Biochemist: The starting design is an antibody Fv against the ribonuclease P protein component of an unclassified Zixibacteria bacterium.

The target is: MKDESLPKLLILKSKKEFEEVFEKGSRKSSGNLTIYCYTSNQPGIKFGFLADKRIKKSVSRNKLKRWLREIVRKNKEKFSSGQKTIFFAKKEALDKTYWDLYADFEKLFE

The Fv is: VH: QVQLQESGPGLVKPSETLSLTCTVSGGSVSNTALEWGWIRQPPGKGLEWIGSIYYGESPYYNPSLKSRVTISVDTSKNQFSLKMNSMTAADTAVYYCARAQPLIVVGPEFEATMTFVYWGQGTLVTVSS VL: QSALTQPPSVSGAPGQRVAISCTGSSATISDDNYVHWYQQLPRTAPKLLIYGNDQRYSGVPDRFSGSQSGTSASLVITGLQPEDEADYFCQSWDSDLEAKVFGTGTKVTVL

How does it sit?

Structural biologist: Every structure and outcome here, however plausible, is computed rather than measured. Numbering runs sequentially along each chain. CDR-H3 lies against a target helix, with VH Ile104 on Lys15, Phe18, Glu19 and Phe22. Around it, VH Glu57 pairs with target Arg27, VH Arg99 with Glu23, and VH Glu109 with Arg61 and Lys65. CDR-L1 meets the basic target loop carrying Lys53, Arg54 and Lys56.

Biochemist: VH Thr32, in CDR-H1, rests on target Arg27 and hydrogen-bonds to its backbone. Does T32Y damage the interface?

Structural biologist: Yes, predicted binding suffers, so Thr32 stays. The mutant's placement is uncertain, but a bulky ring may not fit where a small polar residue approaches the target strand.

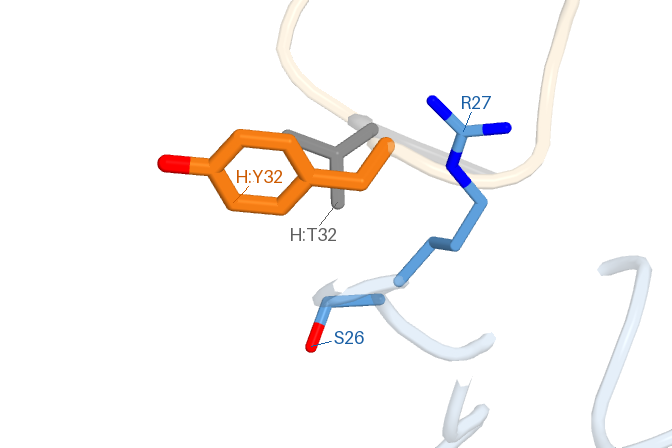
VH T32Y laid onto the earlier design's pose near Ser26 and Arg27, with the old side chain gray, the new one orange and target residues blue. Dashes in these pictures mark polar contacts in a single prediction; only those that persist from model to model count as bonds in the text.

Biochemist: VH Phe110, in CDR-H3, touches target Ser14 and Phe18, while the backbone of VL Asp31, in CDR-L1, bonds to Lys53. What affinity change is expected from F110Y with D31E?

Structural biologist: None to speak of, and neither is kept. Tyr110 retains the packing, adds Lys15 and hydrogen-bonds to its backbone, but Glu31 only grazes Lys53 and Lys56. A gain and a loss may cancel.

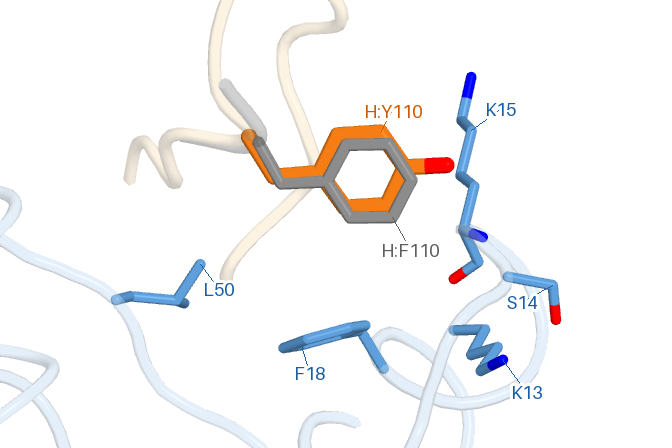
VH F110Y beside target Ser14, Lys15 and Phe18.

Biochemist: With VH F110L alone, replacing that ring on Ser14 and Phe18, does the binder attach better?

Structural biologist: No, it is predicted to attach less well, so Phe110 remains. There is no reliable pose to inspect, but leucine may lack the broad, flat face that suits target Phe18.

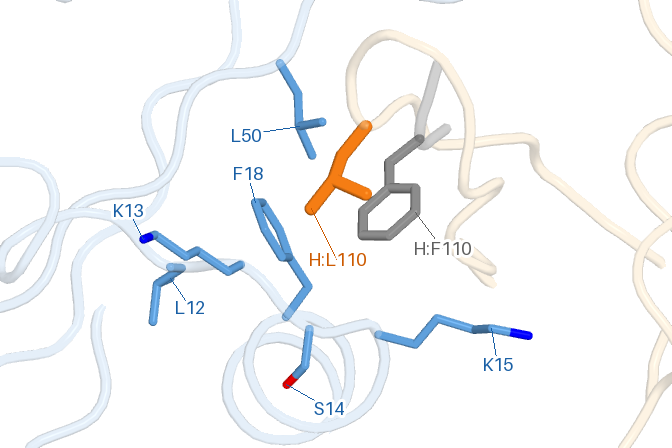
VH F110L near target Ser14, Lys15 and Phe18.

Biochemist: VH Glu111, in CDR-H3, lies against target Lys53, and VL Ser95, in CDR-L3, has no stable contact. Is E111H with S95E expected to enhance or reduce affinity?

Structural biologist: To enhance it greatly, making this the best design so far. His111 keeps Lys53 and hydrogen-bonds to the backbone of target Ala51, while Glu95 forms a salt bridge with Arg54. VH Val106 and Phe110 also gain contact with Lys15. Both new polar links could help, and the credit cannot be divided.

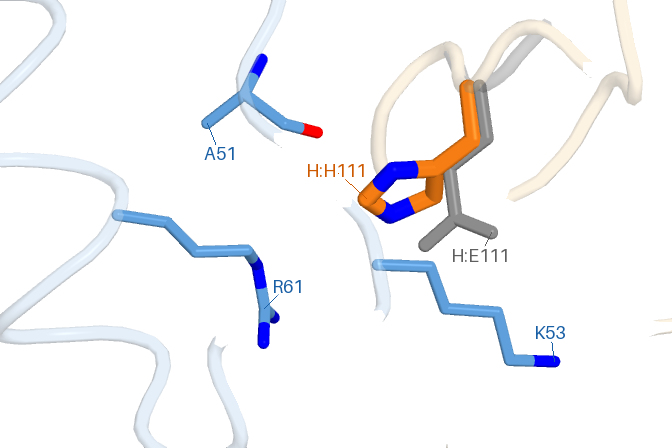
VH E111H with target Ala51, Lys53 and Arg61.

Biochemist: VH Tyr118, in CDR-H3, brushes target Glu23, and VL Tyr34, in CDR-L1, leans on Lys53. Any binding penalty from Y118H with Y34W?

Structural biologist: Yes, a predicted penalty, so both tyrosines stay. His118 has no lasting contact. Trp34 still meets Lys53, but VH His111 loses its Ala51 bond, VL Asp32 its packing on Arg54, and VH Ala33 its contact with Ser26. The larger ring may nudge its neighbours, though either edit could be responsible.

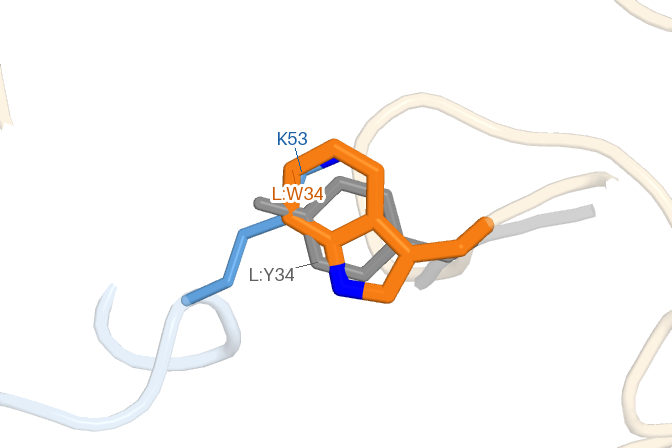
VL Y34W beside target Lys53.

Biochemist: VH Ala112, in CDR-H3, touches target Phe22. True or false: A112P would outperform the best design so far.

Structural biologist: True, by a wide predicted margin, and it is carried forward. Pro112 reaches Leu50 and Phe88 on the target's strands as well as Phe22, although VH Thr32 stops packing on Arg27. Proline probably covers this hydrophobic patch more fully than alanine, in a shape that fits.

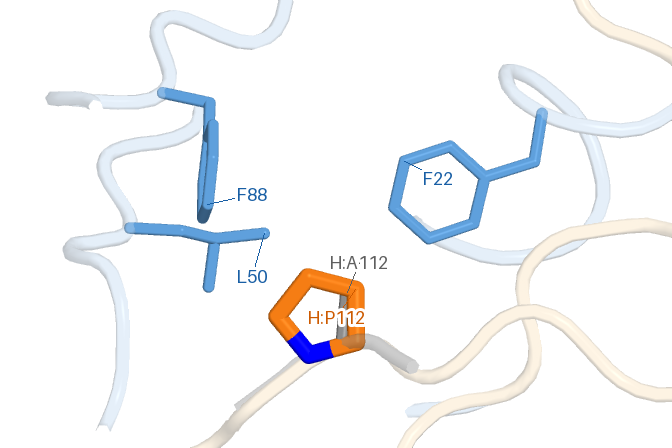
VH A112P with target Phe22, Leu50 and Phe88.

Biochemist: VH Pro102, in the same loop, also rests on Phe22. Does P102L harm the interface?

Structural biologist: No, it likely benefits binding, and this becomes the best design so far. Leu102 holds Phe22 and extends to target Tyr36. Its longer reach seems to bury more aromatic surface between helix and strand.

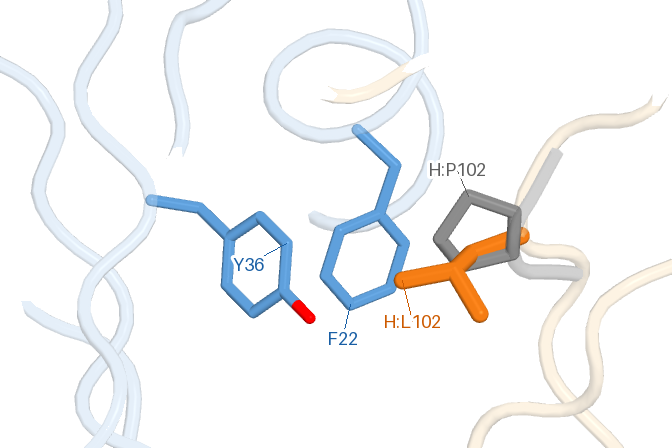
VH P102L with target Phe22 and Tyr36.

Biochemist: VH Pro112 now covers Phe22, Leu50 and Phe88. What is the expected affinity change for P112R?

Structural biologist: Hardly any, so proline stays. Arg112 keeps Phe22 and Phe88 but misses Leu50, and VH His111 loses its Ala51 bond. The contacts don't explain the tie, though arginine's flexible hydrocarbon stem may stand in for the ring.

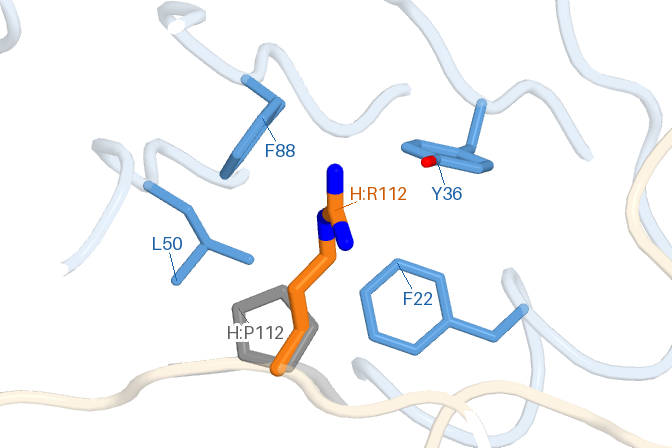
VH P112R among target Phe22, Tyr36, Leu50 and Phe88.

Biochemist: VH Ala33, in CDR-H1, sits on target Tyr36, and the framework residue VL Tyr51 hydrogen-bonds to Lys15. After A33M with Y51W, does the binder attach better?

Structural biologist: No, far less well in the prediction, and both are dropped. Met33 spreads over Phe22, Gly25, Ser26, Arg27 and Tyr36, while Trp51 loses Lys15. VH Thr32 regains Arg27 and VL Glu95 pairs with target Lys91, but VH Asn31 and Arg99 let go of Glu23, and VH Leu103 of Glu19. Methionine may crowd the binder off the helix, or the missing tyrosine hydroxyl may matter. Touching more residues need not mean fitting better.

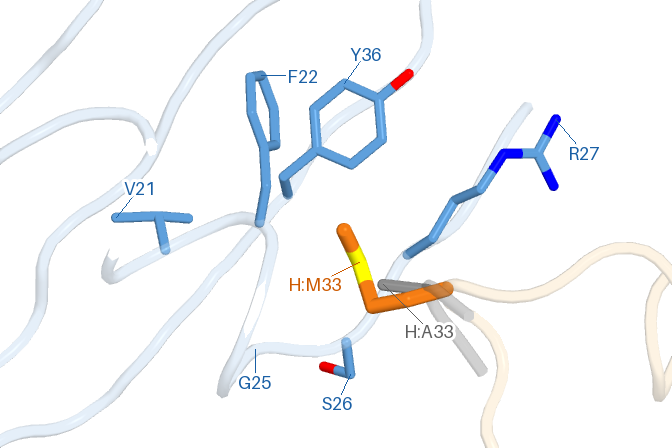
VH A33M among target Phe22, Gly25, Ser26, Arg27 and Tyr36.

Biochemist: VH Phe110 now contacts target Ser14, Lys15 and Phe18, and VL Asp31 has its backbone bond to Lys53. Should F110Y with D31S raise or lower affinity?

Structural biologist: Neither is expected, so the pair is set aside. Tyr110 packs as before and bonds to the backbones of Lys13 and Lys15. Ser31 keeps the Lys53 bond and adds bonds to Lys56. Such hydrogen bonds may merely replace ones made with water.

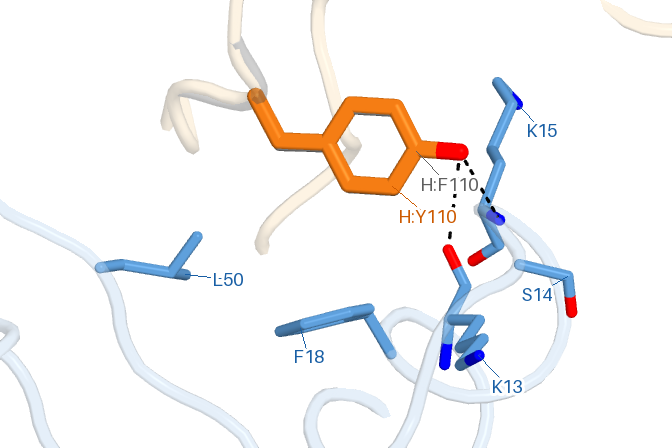
VH F110Y with target Lys13, Ser14, Lys15 and Phe18.

Biochemist: Any penalty from VH P112L, where proline meets Phe22, Leu50 and Phe88?

Structural biologist: Yes, modelled binding weakens, and Pro112 remains. Leu112 touches the same residues, so the contacts give no reason. Since arginine is tolerated, neither size nor lost rigidity alone explains it; perhaps leucine's branched shape sits awkwardly.

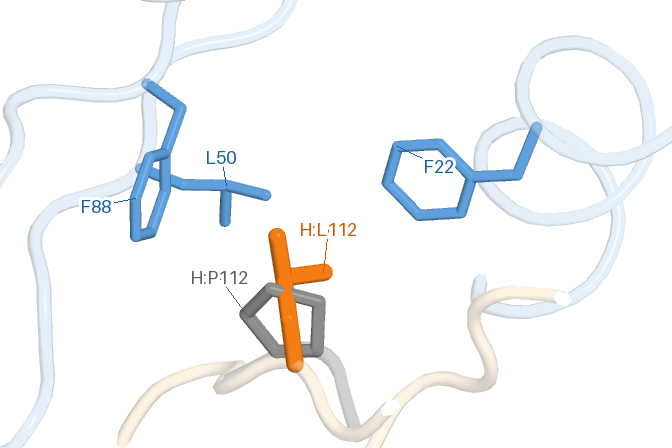
VH P112L against target Phe22, Leu50 and Phe88.

Biochemist: VH Tyr54, in CDR-H2, lies along target Arg27. True or false: Y54K would beat the best design so far.

Structural biologist: False, the two are predicted to tie, and tyrosine stays. Lys54 makes no persistent contact, which suggests the ring contributes little, perhaps because VH Thr32 and Glu57 also hold Arg27.

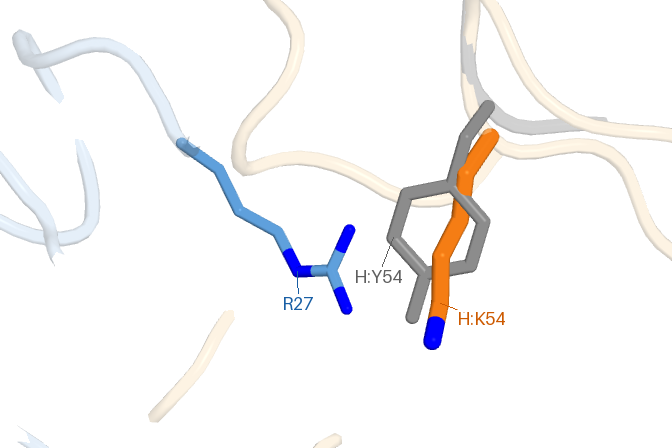
VH Y54K near target Arg27.

Biochemist: VH Tyr55, in CDR-H2, has no regular target contact, and VH Val106, in CDR-H3, touches Lys15. Does Y55S with V106P damage the interface?

Structural biologist: No, binding likely holds, but without a gain neither is adopted. Ser55 stays clear and Pro106 only skims Lys15. VH His111 loses its Ala51 bond and VL Asn33 its backbone bond to Lys53, so these links seem individually modest.

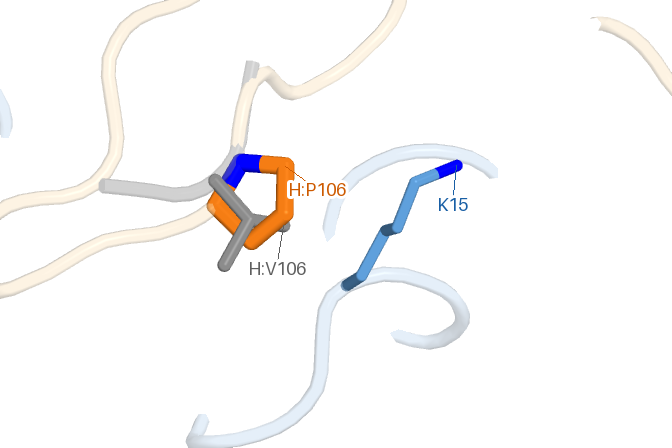
VH V106P near target Lys15.

Biochemist: VH Ile104 spans target Lys15, Phe18, Glu19 and Phe22, with a backbone bond to Glu19, while VL Glu98, in CDR-L3, has no settled contact. What affinity change is expected from I104V with E98G?

Structural biologist: Essentially none, and neither is retained. Val104 gives up Phe18 but keeps the rest, and Gly98 stays away from the target. The shorter branched side chain apparently covers enough of the helix.

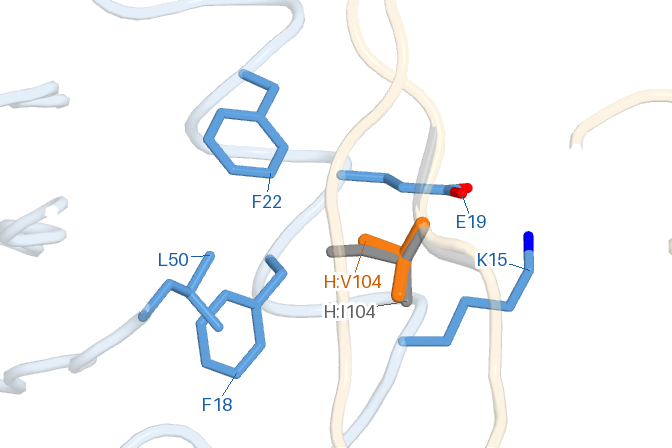
VH I104V with target Lys15, Phe18, Glu19 and Phe22.

Biochemist: Which design is best overall?

Structural biologist: The one carrying VH P102L, E111H and A112P with VL S95E. Its predicted binding is far better than the start's and its modelled interface is confident, although the VL Glu95 bridge to Arg54 does not persist in it.

Its sequence is: VH: QVQLQESGPGLVKPSETLSLTCTVSGGSVSNTALEWGWIRQPPGKGLEWIGSIYYGESPYYNPSLKSRVTISVDTSKNQFSLKMNSMTAADTAVYYCARAQLLIVVGPEFHPTMTFVYWGQGTLVTVSS VL: QSALTQPPSVSGAPGQRVAISCTGSSATISDDNYVHWYQQLPRTAPKLLIYGNDQRYSGVPDRFSGSQSGTSASLVITGLQPEDEADYFCQSWDEDLEAKVFGTGTKVTVL

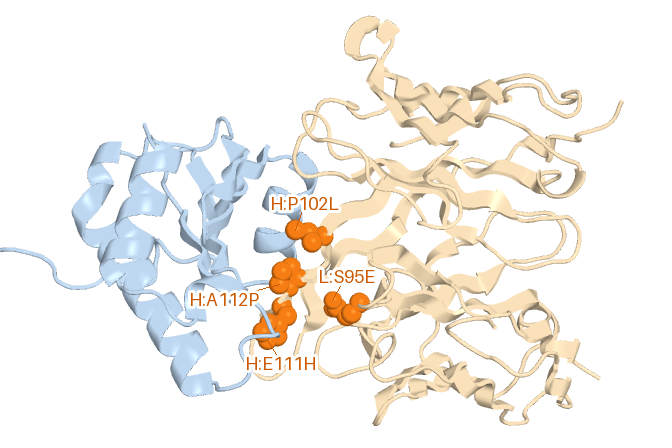
The whole final complex, with the target pale blue, the binder pale orange and the side chains that differ from the start as orange spheres.

Biochemist: What does this target want from a binder?

Structural biologist: The predictions favor well-fitted CDR-H3 packing around target Phe22: leucine at VH 102 reaching Tyr36, and proline at VH 112 reaching Leu50 and Phe88, with arginine an even substitute. They favor an aromatic ring at VH 110 against Phe18 and accept isoleucine or valine at VH 104. Histidine at VH 111 and glutamate at VL 95 are favored as a pair. VH Glu57, Arg99 and Glu109 and VL Asp32 supply complementary charges throughout the best model, though none is tested by an edit.

The predictions argue against tyrosine at VH 32 and leucine at VH 110 or 112. They also disfavor VH Met33 with VL Trp51, and VH His118 with VL Trp34, each judged only as a pair. Extra hydrogen bonds at the rim bring no clear predicted gain, so shape at the hydrophobic centre deserves attention first.